Designing a minibinder against a condensation domain-containing protein

The surface this binder covers has two parts: a helical stretch displaying aromatic, aliphatic and polar side chains, and a neighbouring pair of strands joined by a short loop. It belongs to a condensation domain-containing protein from Methylotuvimicrobium buryatense.

Target sequence: MAPSRNASIPLSYAQQRLWFLDQLEPDNPFYNIPVALRLTGRLDLAALTQSFAAIVNRHEILRTVFETGSDGVAVQTVRPNLAVEMEHIDLTGLEPGQDAAWQALCRQEAAKPFDLRNGPLIRARLLRLRDSAEQQDAVLLLTMHHIVR

Starting binder, 92 residues: LYYDLKDKDGALNEAYFYYELFKKYNGKIDDPKLRKQLKKLAYEAIEIMLKVLKDPKKAEEFLEEFMNADPDYRDPYFEYLRKKIEEELKNQ

Backbone model:
Amino acid sequence: MAPSRNASIPLSYAQQRLWFLDQLEPDNPFYNIPVALRLTGRLDLAALTQSFAAIVNRHEILRTVFETGSDGVAVQTVRPNLAVEMEHIDLTGLEPGQDAAWQALCRQEAAKPFDLRNGPLIRARLLRLRDSAEQQDAVLLLTMHHIVR
Amino acid sequence: LYYDLKDKDGALNEAYFYYELFKKYNGKIDDPKLRKQLKKLAYEAIEIMLKVLKDPKKAEEFLEEFMNADPDYRDPYFEYLRKKIEEELKNQ
């Protein structure tokens, strides 16, 4: 799907700072904003997935990419068709008390750098820990880059 | 943008952040596009000092640091800013 007709626009001062730092240190996770939410009980995973998609559709900044031209001027462009999907990770094989395994995944997700040139600027991962008919136990990881705030 | 709000504390923070960024990375960037971007940020810091903070002496300090640093920062806009700073210093 090709990008649409969206025009490139200038960055705010706050965006210029974060974009410059990203170009200097592209693997630095300091500007990631990670959130981990423990979800227990009877979960409607389809509704959760649909809610995430609605948030991404509503907020164009989450689908915005950044570039610096040969003249040193930075611009941003919304990608209206950039897909952002919630990743599902099945950890239901873990024994109770094996928290270290999914906690390591949380740290890896929080530290994973964003590609501000290609986007997107948000990620969602659902770690499924328990999935019986009446009781579910999951961790929802949401990470976004500070440049969207 | 930021100096449209005329918030002196916020403007000061932004200008000094760009100045400190320049001091930390000046001469350490090999990518020509990124060096040009750093120059643009430095020019914005000088314009904040002149137009929002009304502090041409501080703007002169920023500009002197750039002049000592890298020949890539010698261009016509740099000379324009130097003349604007001299003019503001005479008017004070």

The target's helical stretch presents Tyr13, Gln16, Arg17, Phe20, Gln23 and Leu24, while the strands and loop contribute Thr68 through Gly72. The binder meets them mainly with its first two helices. Every structure and binding outcome here comes from computation, and nothing was measured in the laboratory. Each variant is compared with the parent, meaning the best design up to that point.

1. What does F17R, in the binder's first helix, do? It is predicted to weaken binding, and the parent stays. Binder Phe17 rests against target Arg17 and Leu21, whereas the variant cannot be placed reliably on the target. An aromatic ring can lie along an arginine side chain, so replacing it with another positive charge probably trades useful packing for repulsion.

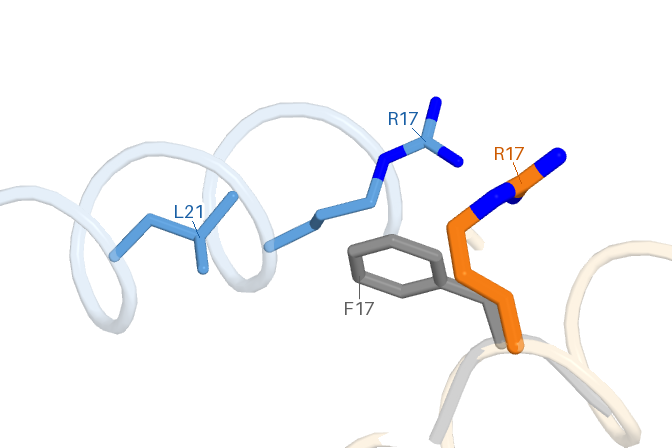
F17R overlaid on the parent's pose near target Arg17 and Leu21, with the old side chain gray, the new one orange and target residues blue. Here and below, any dashes link polar atoms that lie close in one sampled model; only those that persist from model to model count as bonds in the text.

2. How does I85V, in the fourth helix, fare? The modelled interface improves, and this variant becomes the parent. Neither isoleucine nor the smaller valine makes lasting contact with the target. Elsewhere, binder Glu14 gains packing against target Ala14, binder Leu21 against target Leu21, and binder Ile29 against target Phe20. A small adjustment within the binder may be responsible, but the link is unclear.

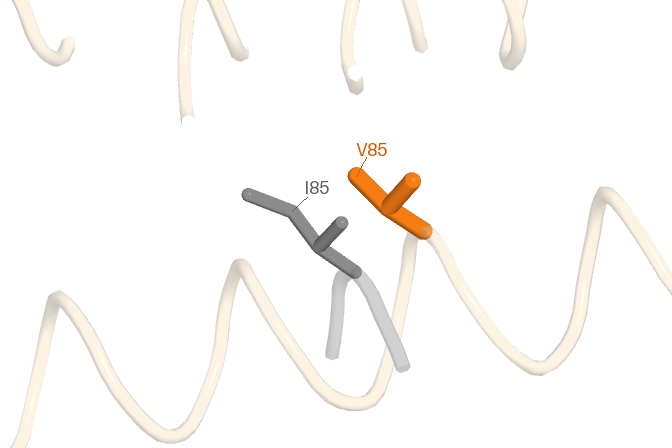
The I85V site, with no target residue near enough to draw.

3. What follows from E14R/K40R/L41A, spread over the first two helices? The combination is expected to reduce affinity sharply and is dropped. In the parent, binder Glu14 lies against target Tyr13 and Ala14 and forms a salt bridge with target Arg17. Binder Lys40 touches target Gly72 and Val73, and binder Leu41 covers target Gln16 and Phe20. No dependable binding arrangement emerges for the variant. Charge reversal at 14 and lost hydrophobic bulk at 41 are both plausible causes, but the three edits cannot be separated.

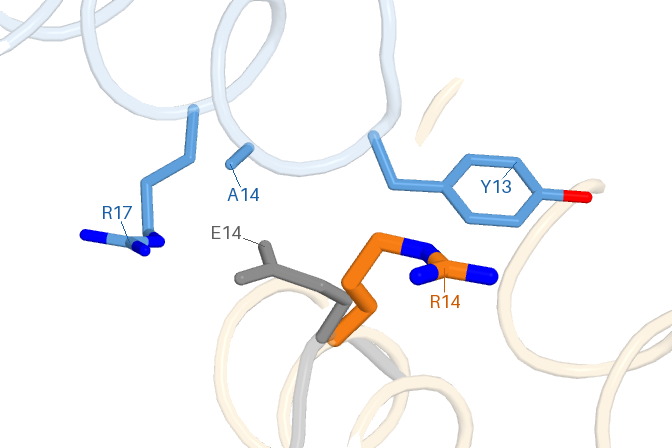
E14R superimposed on the parent's pose beside target Tyr13, Ala14 and Arg17.

4. Does I48L, in the second helix, make a difference? Predicted binding is essentially unchanged, so Ile48 stays. Both side chains lean on target Tyr13. They share size and hydrophobicity, which suggests that this contact tolerates a change in branching.

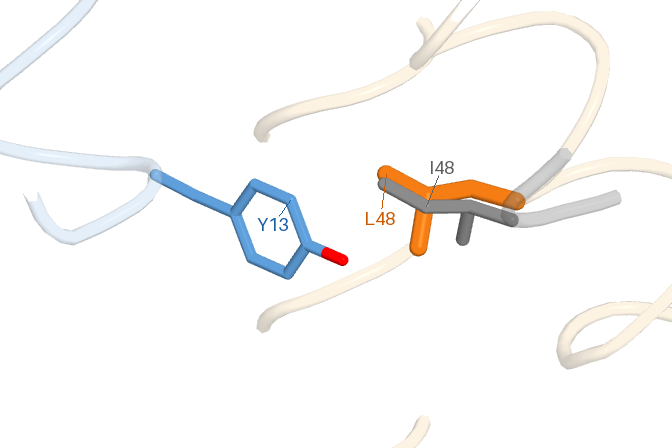
I48L next to target Tyr13.

5. What does F17R do now that the parent carries Val85? The modelled interface deteriorates severely, and the edit is discarded. Binder Phe17 packs against target Arg17 in this parent, and arginine in its place again leaves the docking uncertain. Bringing like charges together remains a reasonable explanation.

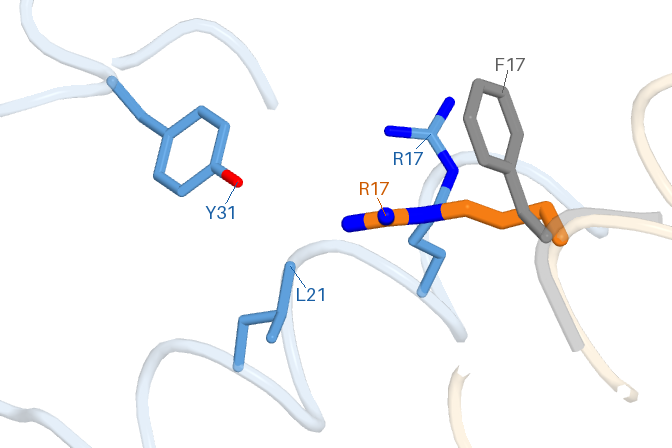
F17R laid over the parent's pose, with target Arg17, Leu21 and Tyr31.

6. What happens with I29G, in the loop between the first two helices? It is predicted to weaken binding greatly, so the parent is retained. Binder Ile29 sits against target Phe20 and Leu24, and with glycine the model finds no convincing placement. Removing the side chain takes away hydrophobic cover for that patch and may also make the loop too flexible.

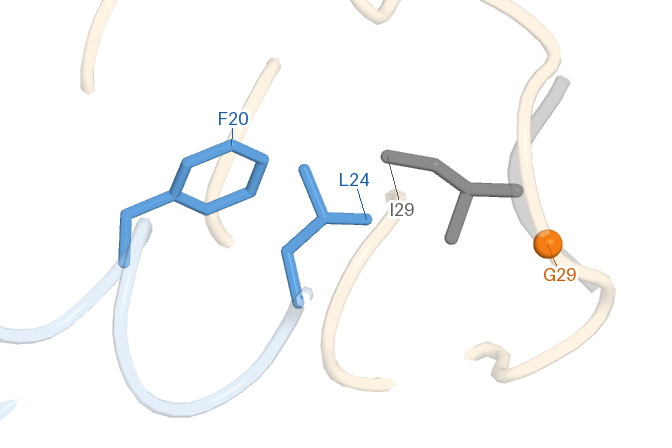
I29G beside target Phe20 and Leu24.

7. How does the second helix respond to K33E/L34A/E44K? Affinity is expected to fall, and these edits are left behind. Binder Lys33 had a salt bridge with target Glu67, a hydrogen bond to the backbone of target Thr68 and packing against target Ser70, though it also lay near the like-charged target Arg117. Binder Leu34 touched target Gln23, and binder Glu44 touched target Tyr13. The variant's position is unresolved. Glutamate at 33 could repel target Glu67, but the shorter side chain at 34 or the reversed charge at 44 could matter as much.

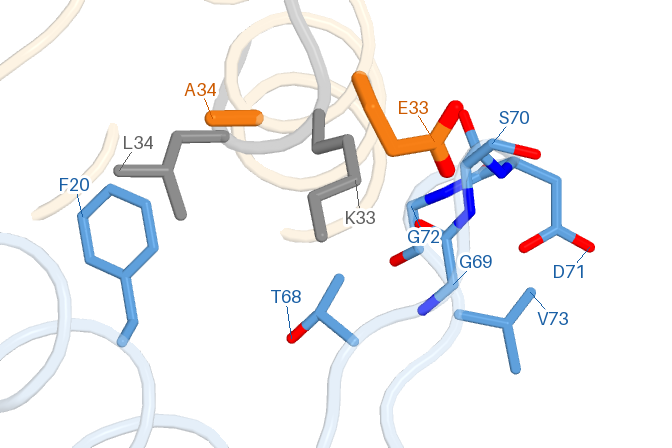
K33E and L34A overlaid on the parent's pose, near target Phe20 and the stretch from Thr68 to Val73.

8. What comes of Y73I, in a later loop of the binder? The edit is predicted to strengthen binding and joins Val85 in the new parent. Position 73 has no persistent contact with the target as either tyrosine or isoleucine, so the contacts do not explain this gain.

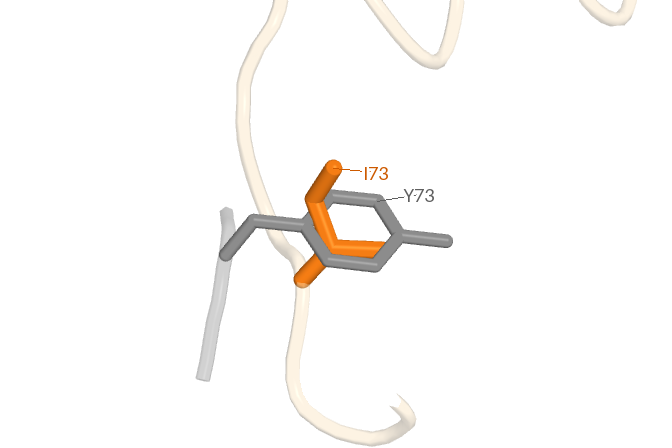
The Y73I site, with no target residue within drawing range.

9. How does F17R behave with both Ile73 and Val85 present? A large loss of affinity is expected, and Phe17 is kept. The binder ring's packing on target Arg17 once more gives way to a complex that cannot be modelled with confidence. The same direction of effect in three backgrounds points to a local mismatch that the distant edits do not relieve.

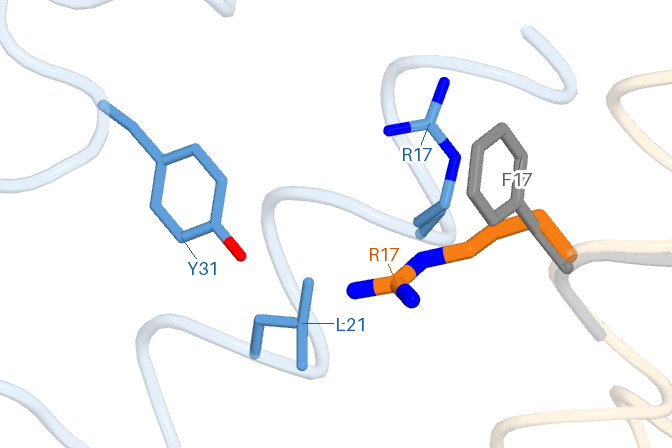
F17R placed on the parent's pose among target Arg17, Leu21 and Tyr31.

10. What is the effect of Y2M, at the start of the first helix? The modelled interface is about as good as before, and the parent stands. Binder Tyr2 has no regular contact with the target, while methionine just grazes target Tyr13. Such a marginal touch apparently adds little.

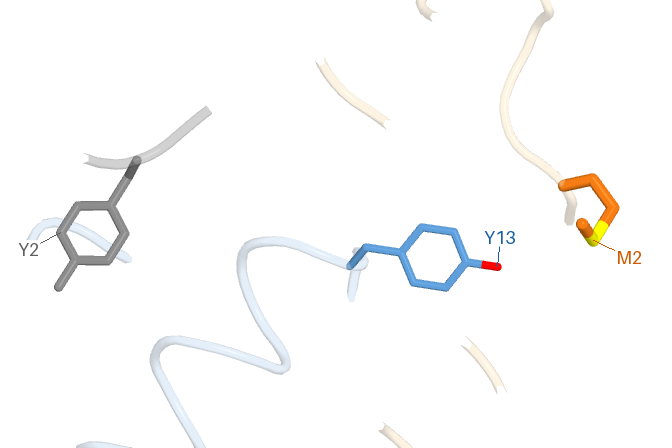
Y2M near target Tyr13, with the old binder superimposed on the new pose.

11. Where does F17L/K36R/Q37R, involving the first two helices, lead? Binding is predicted to weaken substantially, and the set is not adopted. Besides binder Phe17 on target Arg17, it replaces binder Lys36, which hydrogen-bonds to the backbone of target Ser70 and touches target Asp71. It also replaces binder Gln37, which hydrogen-bonds to target Gln23 and Thr68 and packs against target Phe20, Thr68 and Gly72. The variant yields no trustworthy complex. Arginine may be too long for the niche that Gln37 fills, although no single edit can be blamed.

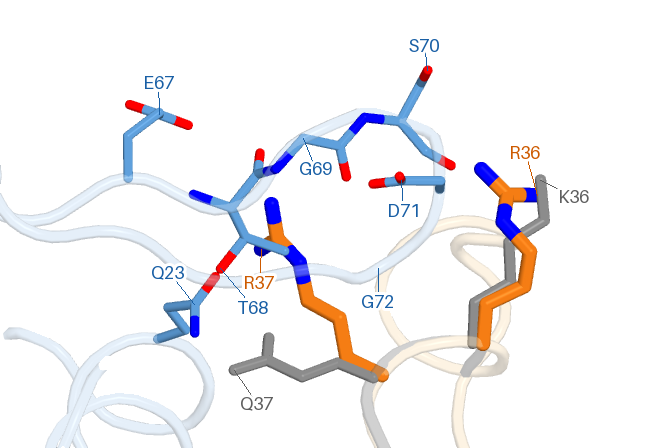
Q37R and K36R overlaid on the parent's pose, with target Gln23 and Glu67 through Gly72.

12. What does E14P do within the first helix? The modelled interface deteriorates badly, so Glu14 remains. The binder's glutamate supplies packing on target Tyr13 and Ala14 and the salt bridge to target Arg17, and with proline no clear binding mode appears. Loss of that charge pair would fit both this variant and the earlier one containing E14R. Proline also lacks a backbone amide hydrogen and may distort the helix.

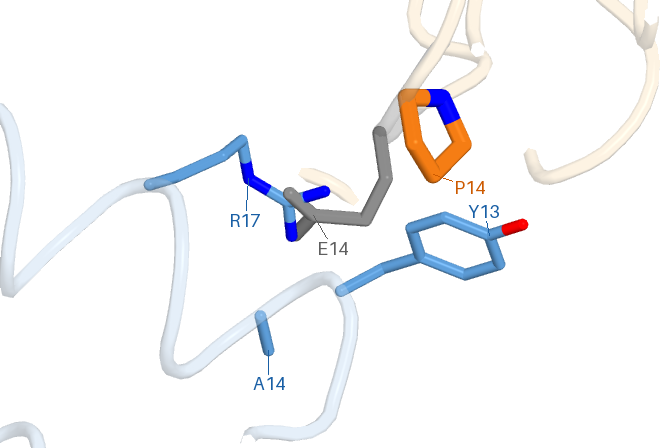
E14P alongside target Tyr13, Ala14 and Arg17.

13. How does L34K, early in the second helix, turn out? It is expected to reduce affinity markedly and is set aside. Binder Leu34 packs against target Gln23, whereas lysine lies on target Phe20 and the binder shifts. Binder Glu14 loses target Tyr13, Ala14 and its salt bridge with Arg17, hydrogen-bonding to target Tyr31 instead. Binder Asn13 and Phe17 now touch target Phe30 and Asn28, respectively. Position 34 seems to need a sizeable nonpolar side chain, which would also fit the result for the variant containing L34A.

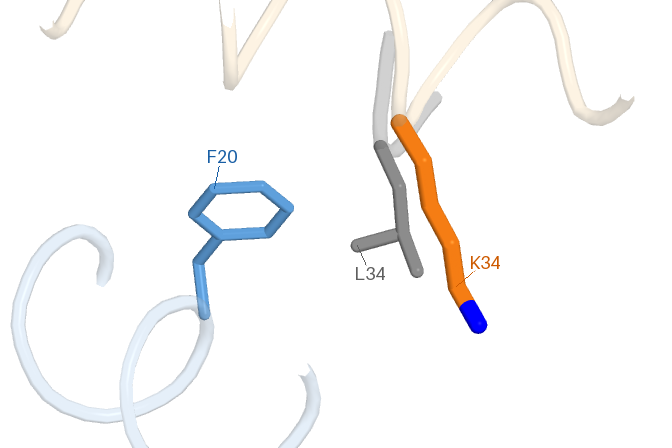
L34K beside target Phe20, with the old binder laid onto the new pose.

14. What results from K36V/Y43Q/E44N, all in the second helix? Together they are expected to enhance affinity, and all three are carried forward. Binder Val36 packs on target Gly72, replacing the lysine's backbone hydrogen bond to target Ser70 and its contact with target Asp71. Position 43 makes no sustained target contact before or after. Binder Glu44 only brushed target Tyr13, but Asn44 packs against it and hydrogen-bonds to target Gln16. The binder also moves: its Leu21 exchanges target Phe20 for Arg17, its Tyr25 reaches target Phe20, and its Lys33 reaches target Gly72, while its Glu14 loses packing on target Tyr13 and Ala14. Shorter side chains may allow a snugger fit, but the credit belongs to the set.

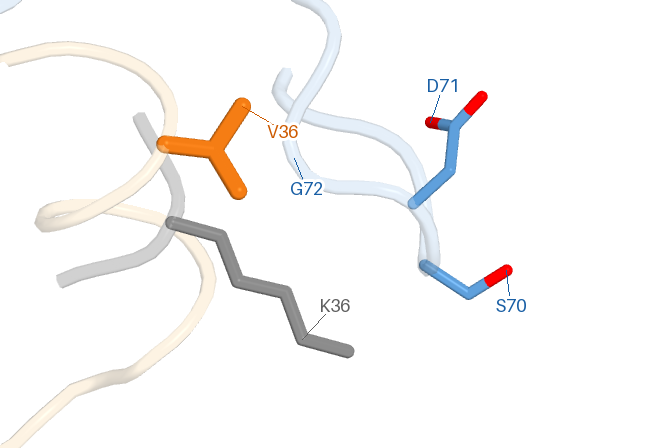
K36V next to target Ser70, Asp71 and Gly72.

15. What does Y18Q change in the first helix? The modelled interface improves, and the edit is kept. Binder Tyr18 hydrogen-bonds to the backbone of target Tyr13 and packs against target Tyr13 and Arg17. Glutamine preserves the hydrogen bond without the packing. Binder Glu14 regains its contacts with target Tyr13 and Ala14, while binder Ile29 loses target Phe20. The slimmer side chain may give Glu14 room to settle.

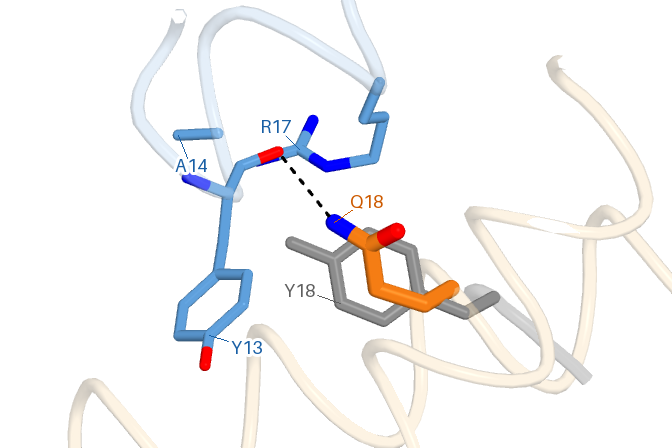
Y18Q with target Tyr13, Ala14 and Arg17.

The best design overall carries Y18Q/K36V/Y43Q/E44N/Y73I/I85V. It is predicted to bind far better than the starting design, and its interface is modelled with confidence.

Final binder sequence: LYYDLKDKDGALNEAYFQYELFKKYNGKIDDPKLRVQLKKLAQNAIEIMLKVLKDPKKAEEFLEEFMNADPDIRDPYFEYLRKKVEEELKNQ

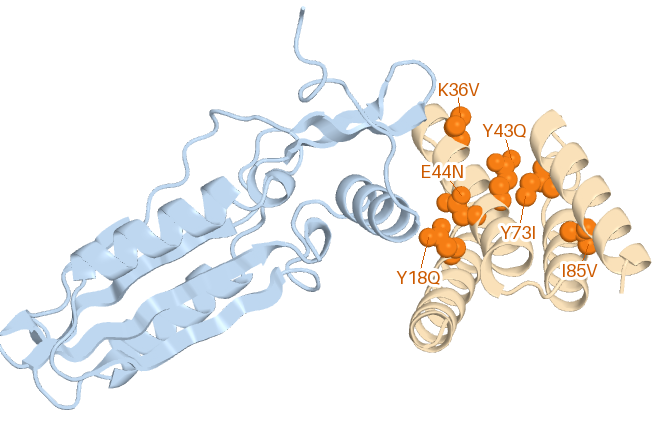
The whole final complex, with the target pale blue, the binder pale orange and side chains that differ from the start as orange spheres.

Around target Arg17, the predictions favor an acidic side chain at binder position 14 and an aromatic ring at 17, supported by binder Leu21. Over target Phe20 and Leu24, they favor hydrophobic cover from binder Tyr25, Ile29, Leu34, Leu38 and Leu41, though only positions 29 and 34 were edited alone.

Neutral amides suit the polar groups in the final model: binder Gln18 hydrogen-bonds to the backbone of target Tyr13, binder Asn44 to target Gln16, and binder Gln37 to target Gln23, Thr68 and the Gly72 backbone. Binder Lys33 and Val36 rest by the target's strands and loop. Target Tyr13 takes a hydrogen bond from binder Glu47 and accepts isoleucine or leucine at binder position 48. Away from the interface, binder Ile73 and Val85 are favored for unclear reasons.

In the binder, the predictions argue against arginine at 17, proline at 14, glycine at 29 and lysine at 34. Charge reversals at 14, 33 and 44, alanine at 41 and arginine at 37 also deserve caution, though each was tested only alongside other edits.